A methionine on a helix of the archaeal sulfur reduction protein DsrE marks the site studied here, among small hydrophobic side chains and scattered charges. A 91-residue minibinder meets it with its second and third helices. All structures and binding outcomes below are computed, and none is measured.

Target sequence: MNQTDFYLLGEVMKNIAVIIRNSPFNTIKNSEGLRMSVGLTLKDDKVTVVFMDNGVWSATKLNPEVINAPDTEKQFSALKMLNCKIIADAQSLEERNISKTLDFITIKNREEISKLIAESDIVIPF

Starting binder: DFEDEEEFEDLSEEEEEETAEQYKELIKNPEIVEVLGWFIKNGQHRLAKKVIRAKMPDASDRQIEILFRYILREFRRSSAFDDDDEFFGDN

This is the structural model for those sequences.
């Protein structure tokens, strides 16, 4: 086995799920999860962002000045342009009485999200 | 091996004209311009090129590099005359 064979094995496309549970309102962890998601696209891996729990507030239209994440709109634009899926947990939205979400965000139930996570090669929590 | 810059500078005259038209089409969308400028401002040139490729799927690697150089030049020109640079903004 030569070095070329080792490099080819290391270049397999991965399904990466980034799970964001932290609120956009009181910590930078939410915005750092989005930044990580954008960066993960560099290797041609399939990146999916999943908002759960208090993270689902990022699926709503938020005033950038109220949250400590001035780049959020650009991060979403980049993720869309890079064909990343952005998902919000239906149960978390219902628990918070959130009825309106950004039009590019897909709402999925817990069973669908559990399947996505189980099928992912890498799961990164924020 | 060849240097990356030399490999990407061998555009024919026809490819350069096609690239100029691609550039005009690319900058028509202000959302794209904002994202590319944001990546350039943050030094993330590879991500910027990845967005260009996503929007210009038929463009060659050389054309993507030239499109990026056009945008980078325009961003640097605008930043030199723009009062709203990051040194004096709200950050």
């Amino acid at each position: 086995m030569n070095q070329t064979d080792f490099y080819l094995l290391g270049e397999v496309m991965k399904n990466i799920a980034v799970i964001i549970r932290n609120s956009p309102f009181n910590t930078i962890k939410n915005s750092e999860g989005l930044r990580m998601s954008v960066g993960l696209t560099l290797k041609d891996d399939k990146v999916t962002v999943v908002f759960m729990d208090n993270g689902v507030w990022s699926a709503t239209k938020l005033n950038p000045e109220v949250i400590n994440a001035p780049d959020t709109e650009k991060q979403f634009s980049a993720l869309k342009m890079l064909n990343c899926k952005i998902i919000a947990d239906a149960q978390s939205l219902e628990e918070r009485n959130i009825s309106k979400t950004l039009d590019f965000i897909t709402i999925k139930n817990r069973e669908e999200i559990s399947k996505l996570i189980a099928e992912s090669d890498i799961v990164i929590p924020f | 091996d060849f240097e990356d810059e030399e490999e990407f500078e061998d555009l024919s005259e026809e490819e350069e004209e096609e690239t100029a038209e691609q550039y005009k089409e690319l900058i028509k969308n202000p959302e794209i311009v904002e994202v590319l400028g944001w990546f350039i401002k943050n030094g993330q040139h590879r991500l910027a090129k990845k967005v260009i490729r996503a929007k210009m799927p038929d463009a060659s690697d050389r054309q993507i590099e030239i499109l990026f150089r056009y945008i980078l030049r325009e961003f640097r020109r605008s930043s030199a005359f723009d009062d709203d640079d990051e040194f004096f903004g709200d950050n």

On binder helix 2, Glu31 forms a salt bridge with target Lys80 and a hydrogen bond with Ser77. Binder Ile32 and Val35 touch the methionine, Met81, while Trp38 lies against target Asp71, Lys74 and Gln75, and Phe39 covers target Val38 and Ala78. On helix 3, Leu47, Lys50 and Val51 together cover a hydrophobic patch that includes target Leu42 and Leu82.

Mutations always refer to the binder. Each variant is built on, and compared with, the baseline: the best design so far.

## Variant 1

With p.Ile32Glu, p.Phe39Leu and p.Arg46Ile, predicted binding is judged far worse. Binder Leu39 loses the ring's hold on target Val38 and Ala78, and Glu32 sets a charge against hydrophobic Met81. Either could outweigh the new packing of Ile46 on target Leu42.

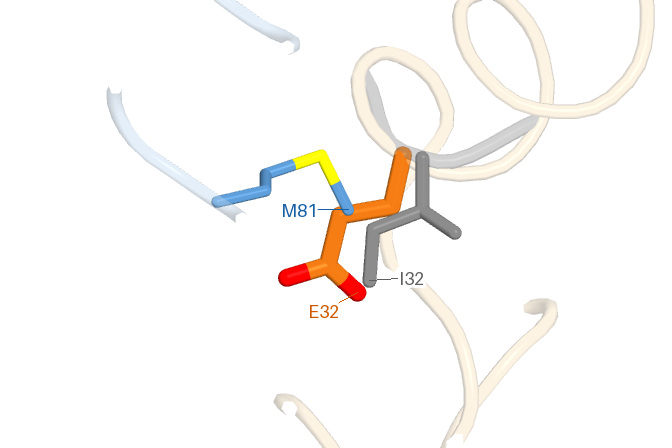
Close-up of p.Ile32Glu beside target Met81, with the old side chain gray, the new one orange and target residues blue. Each close-up shows one of several predicted models, with close polar atoms joined by dashes; the text follows the consensus of the predictions, so the two can differ.

## Variant 2

The predicted effect of p.Glu31Arg, p.Ile32Phe and p.Leu47Tyr is a large drop in target engagement. No reliable placement emerges, so explanations are tentative. Binder Arg31 would turn the attraction to target Lys80 into repulsion, and Tyr47 may crowd target Val38 and Leu42.

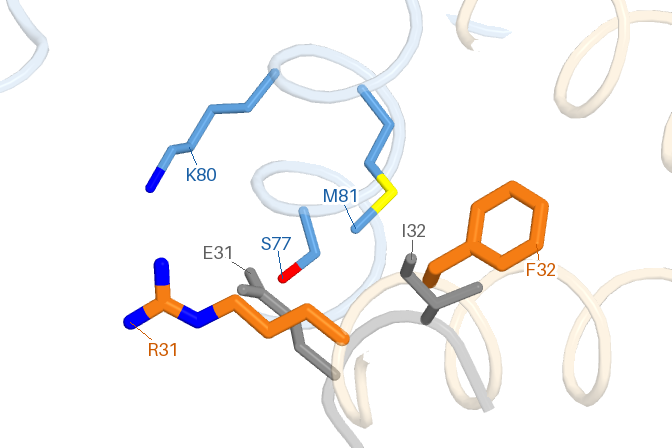
p.Glu31Arg and p.Ile32Phe with target Ser77, Lys80 and Met81.

## Variant 3

Together, p.Glu31Asp, p.Leu47Val and p.Lys50Arg greatly impair predicted binding. Binder Asp31 keeps the charge but loses steady contact with the target, probably because it is a carbon shorter. Val47 still touches target Val38 and Leu42, while Arg50 retains lysine's salt bridge to target Asp44 and hydrogen-bonds to the backbone of Thr41.

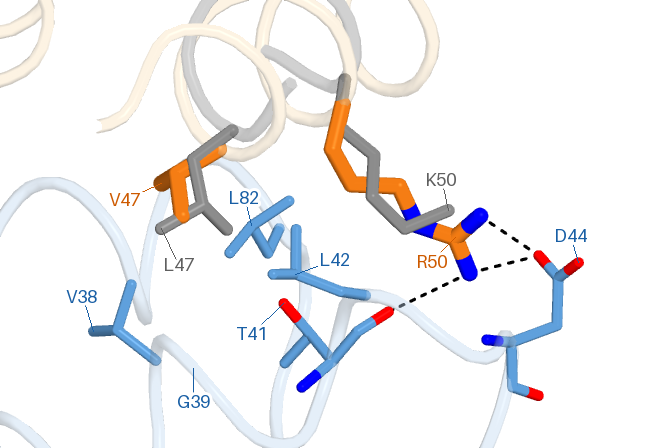
p.Lys50Arg and p.Leu47Val with target Val38, Thr41, Leu42, Asp44 and Leu82.

## Variant 4

Carrying p.Glu31Thr, p.Val35Phe and p.Leu47Phe, the modelled complex appears far less stable than the baseline. Its arrangement is uncertain. Binder Val35 sits against target Ser77, Ala78 and Met81, where a ring may not fit, and Thr31 cannot form a salt bridge with Lys80.

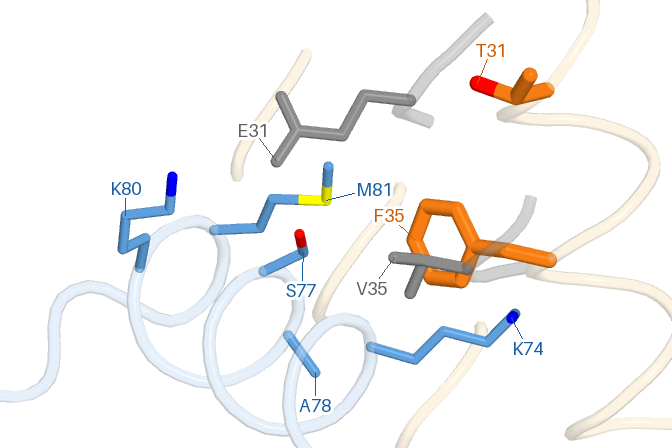
p.Val35Phe and p.Glu31Thr, laid onto the baseline pose, near target Ser77, Ala78, Lys80 and Met81.

## Variant 5

The p.Ile32Val, p.Val35Trp, p.Trp38Asp and p.Arg46Val variant is predicted to bind far worse. The binder finds no dependable position. Plausibly, Trp35 overfills the space beside target Ala78, while Asp38 removes a broad packing surface and brings a negative charge toward target Asp71.

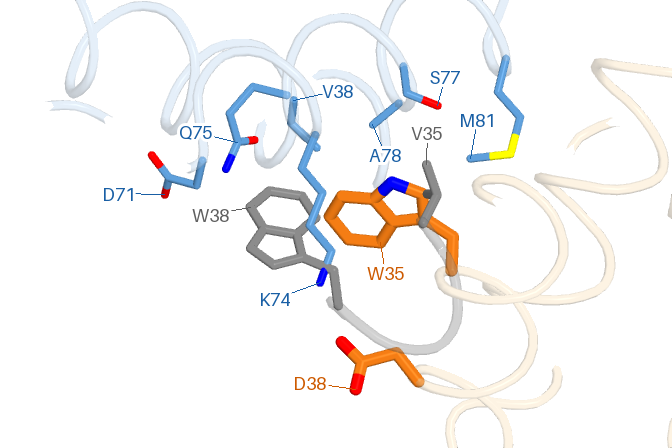
p.Val35Trp and p.Trp38Asp with target Asp71, Lys74, Gln75, Ser77, Ala78 and Met81.

## Variant 6

With p.Val35Thr, p.Leu47Ile and p.Lys55Gln, predicted target engagement improves. Binder Thr35, similar in shape to valine, keeps the same partners, and Ile47 stays on target Val38 and Leu42. Where Lys55 only grazed target Met81, Gln55 packs against it and hydrogen-bonds to its backbone. Binder Phe39 also reaches target Lys74 and Gln75, and Arg46 settles on Leu42.

The glutamine is an appealing explanation, though its effect is not isolated. All three mutations enter the baseline.

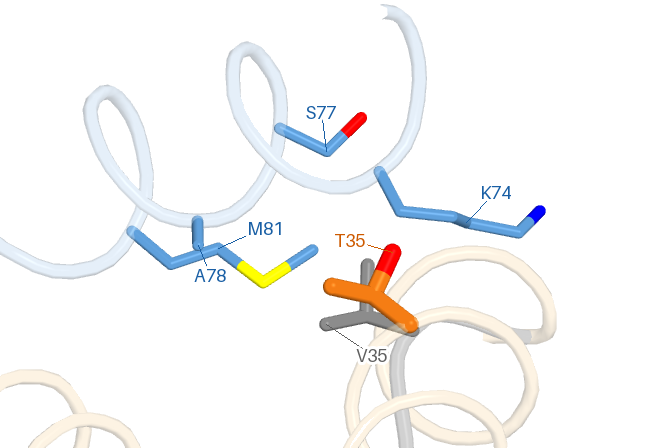
p.Val35Thr with target Lys74, Ser77, Ala78 and Met81.

## Variant 7

The combination of p.Glu31Arg, p.Phe39Tyr, p.Val51Met and p.Ala54Asn impairs predicted binding. Binder Tyr39 hydrogen-bonds to target Gln75, Met51 reaches Ala78, and Asn54 trades packing on Leu82 for a hydrogen bond to the Met81 backbone. However, Arg31 puts a positive charge close to target Lys80, which may cost more than these additions return.

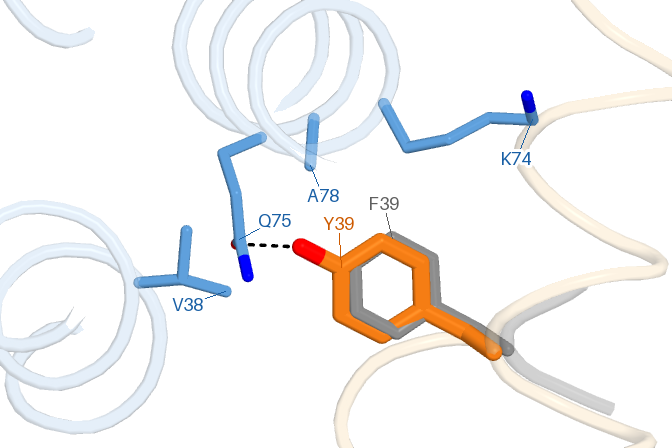
p.Phe39Tyr with target Val38, Lys74, Gln75 and Ala78.

## Variant 8

With p.Glu31Arg, p.Glu34Asp, p.Trp38Arg and p.Ile47Leu, the computed complex looks far less stable. No trustworthy binding geometry results. Binder Arg31 and Arg38 would face target Lys80 and Lys74 respectively, so repulsion is a reasonable suspicion. Leu47 merely restores the starting residue.

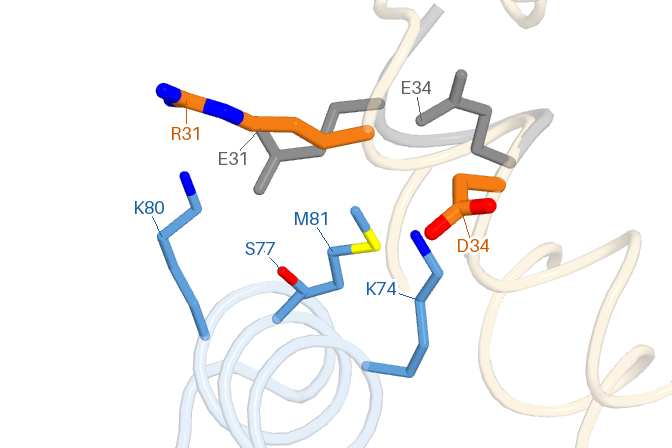
p.Glu31Arg and p.Glu34Asp, laid onto the baseline pose, near target Lys74, Ser77, Lys80 and Met81.

## Variant 9

For p.Trp38Tyr, p.His45Tyr and p.Asp84Glu, predicted binding is judged about equal to the baseline. Binder Tyr38 packs on target Asp71 and Lys74 as tryptophan does and hydrogen-bonds to Asp71, suggesting that either ring serves. Binder positions 45 and 84 have no lasting target contact before or after. The baseline is unchanged.

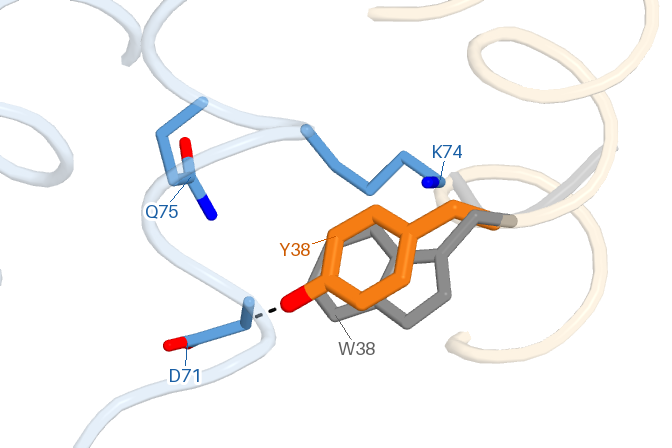
p.Trp38Tyr with target Asp71, Lys74 and Gln75.

## Variant 10

Under p.Glu31Trp, p.Phe39Met, p.Ala54Met and p.Gln55Pro, predicted engagement falls sharply. The binder cannot be placed with confidence. The mutations remove the acid facing target Lys80, the ring over Ala78 and the amide bonding to Met81, and proline may also distort binder helix 3.

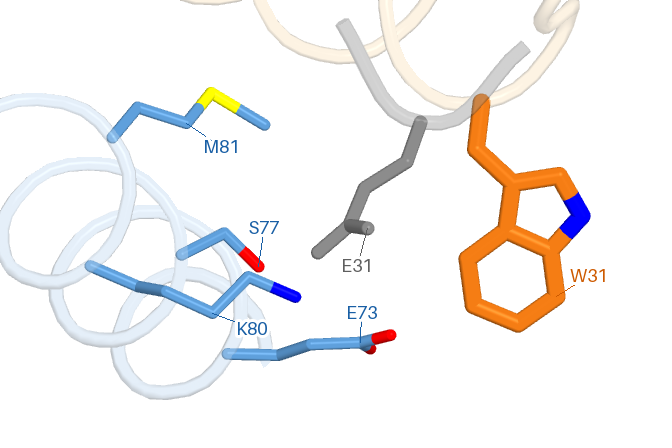
p.Glu31Trp, laid onto the baseline pose, near target Glu73, Ser77, Lys80 and Met81.

## Variant 11

Introducing p.Glu31Val, p.Phe39Leu and p.Ala54Lys severely impairs predicted binding. No clear docking arrangement is found. Binder Val31 cannot pair with target Lys80, Leu39 offers less surface than the ring, and Lys54 brings a long, charged side chain to where alanine rests on target Leu82. Their separate costs are unknown.

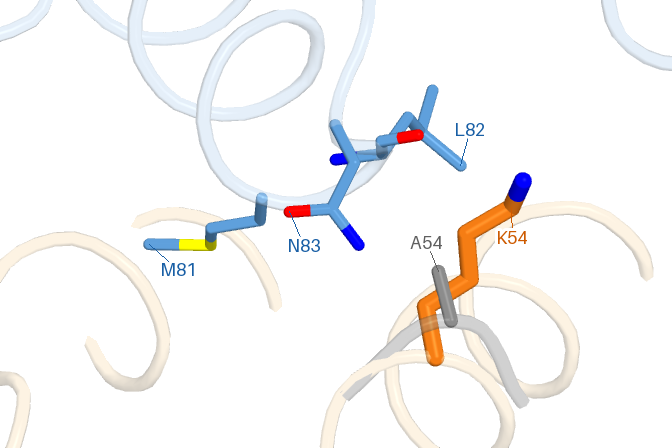
p.Ala54Lys, laid onto the baseline pose, near target Met81, Leu82 and Asn83.

## Variant 12

Carrying p.Glu31Ile, p.Glu34Arg, p.Arg46Leu and p.Ile47Leu, the modelled complex appears much less stable. Its geometry is again unresolved. Two acids leave binder helix 2 near target Lys74 and Lys80, and one becomes a base, which probably matters more than the leucines beside target Leu42.

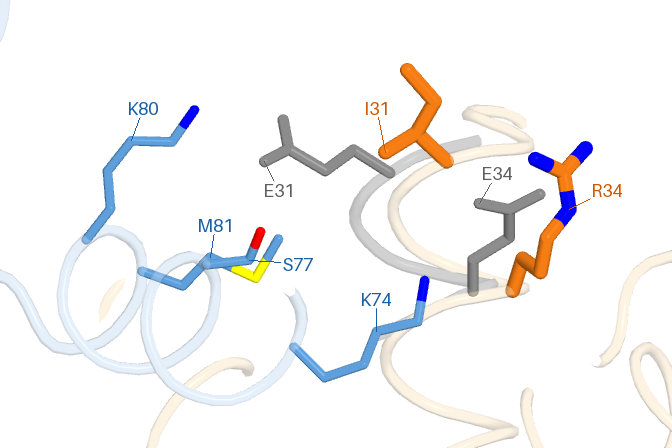
p.Glu31Ile and p.Glu34Arg, laid onto the baseline pose, near target Lys74, Ser77, Lys80 and Met81.

## Variant 13

The p.Glu31Ser, p.Glu34His and p.Phe39Leu variant is predicted to bind far worse. Binder Ser31 loses the salt bridge and only brushes target Ser77 and Met81. Leu39 keeps just a faint contact with target Val38, and His34 is as marginal at Lys74 as the glutamate was. The losses at binder positions 31 and 39 are the likeliest causes.

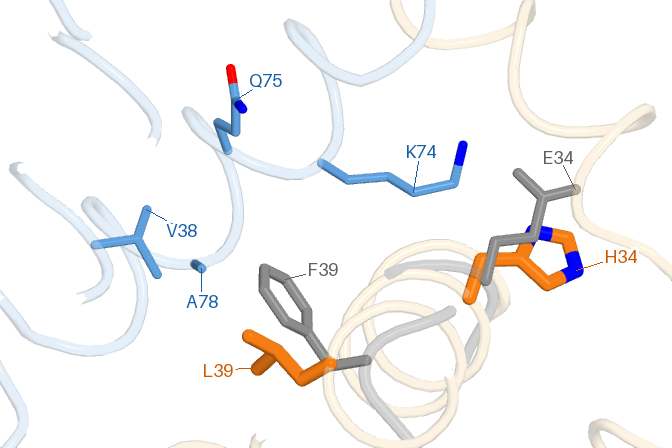
p.Phe39Leu and p.Glu34His with target Val38, Lys74, Gln75 and Ala78.

## Variant 14

The predicted effect of p.Glu31Asp, p.Arg46Lys and p.Gln55Glu is reduced engagement. Binder Asp31 again misses target Ser77 and Lys80, and Lys46 loosens from Leu42. Glu55 still packs on target Met81 but loses the backbone hydrogen bond, consistent with a carboxylate lacking glutamine's donor group. Even conservative substitutions can remove specific contacts.

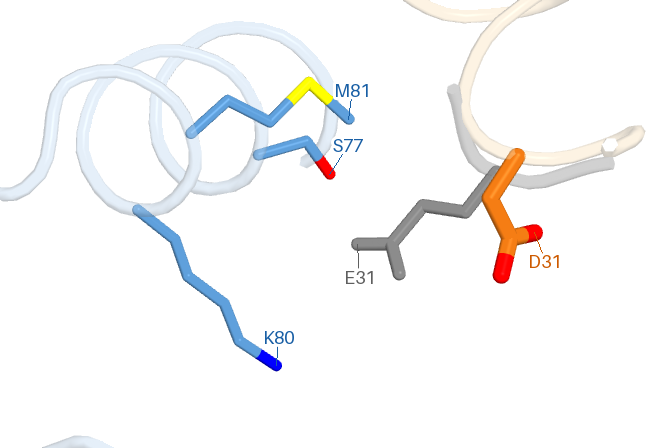
p.Glu31Asp with target Ser77, Lys80 and Met81.

## Variant 15

Together, p.Ile32Val, p.Phe39Tyr and p.Arg46Met leave predicted binding about where it was. Binder Val32 stays on target Met81, and Met46 on Leu42. Tyr39 still covers target Val38 and Ala78, exchanging packing on Lys74 and Gln75 for a hydrogen bond to Gln75. These appear to be even trades, and none is carried forward.

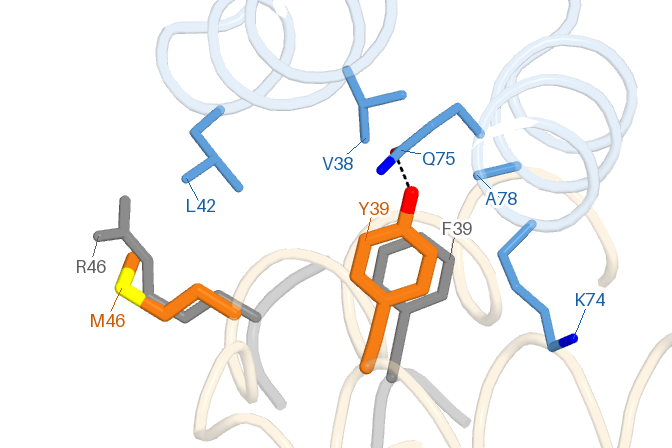
p.Phe39Tyr and p.Arg46Met with target Val38, Leu42, Lys74, Gln75 and Ala78.

## Variant 16

Carrying p.Ile32Phe, p.Phe39Tyr, p.Lys50Arg and p.Val51Ile, the modelled complex appears more stable than the baseline. Binder Phe32 lays a ring against target Met81, a partner well suited to aromatics, and Tyr39 again bonds to Gln75. Arg50 keeps the salt bridge to target Asp44, adding a hydrogen bond to the Thr41 backbone and packing on Leu42. Ile51, a carbon larger than valine, reaches target Ala78 as well as Met81 and Leu82.

Phe32, Tyr39 and Arg50 each appeared earlier in poorer variants that also replaced binder Glu31, so company seems to matter. No single mutation can claim the gain, and all four are kept.

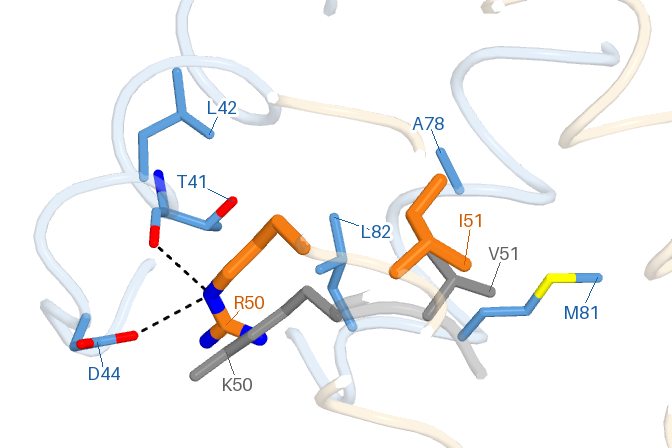
p.Lys50Arg and p.Val51Ile with target Thr41, Leu42, Asp44, Ala78, Met81 and Leu82.

## What the target asks for

The best design overall combines the mutations of variants 6 and 16. It is predicted to bind better than the start, with a confidently modelled interface.

Final binder: DFEDEEEFEDLSEEEEEETAEQYKELIKNPEFVETLGWYIKNGQHRIAKRIIRAQMPDASDRQIEILFRYILREFRRSSAFDDDDEFFGDN

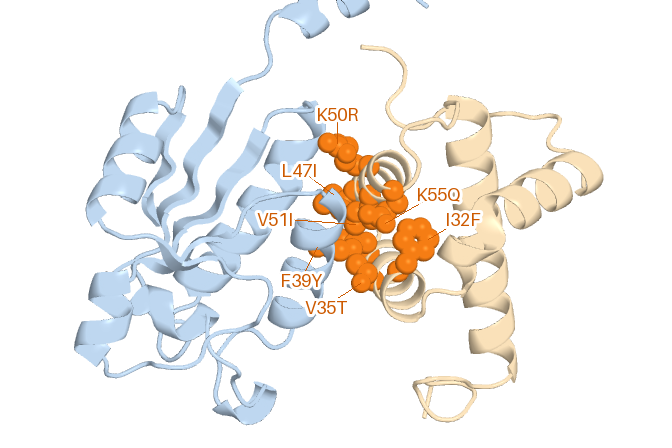
The final complex, with the target pale blue, the binder pale orange and side chains that differ from the start as orange spheres.

On binder helix 2, the predictions favor glutamate at 31, long enough to reach target Ser77 and Lys80. Every variant replacing it fares worse, although none changes it alone. They also favor a hydrophobic side chain at 32 against target Met81, compact valine or threonine at 35, tryptophan or tyrosine at 38 beside Asp71 and Lys74, and phenylalanine or tyrosine at 39 over Val38 and Ala78.

On helix 3, they favor leucine or isoleucine at 47 and valine or isoleucine at 51 to cover the target's hydrophobic patch. A long basic residue at 50 pairs with target Asp44, joined in the final design by Arg53. Alanine at 54 rests on target Leu82, and glutamine at 55 bonds to the Met81 backbone.

With the caution that mutations always come in groups, the predictions argue against positive charge facing target Lys74 or Lys80, a shortened acid at binder position 31, large rings at 35 or 47, and loss of the ring at 38 or 39.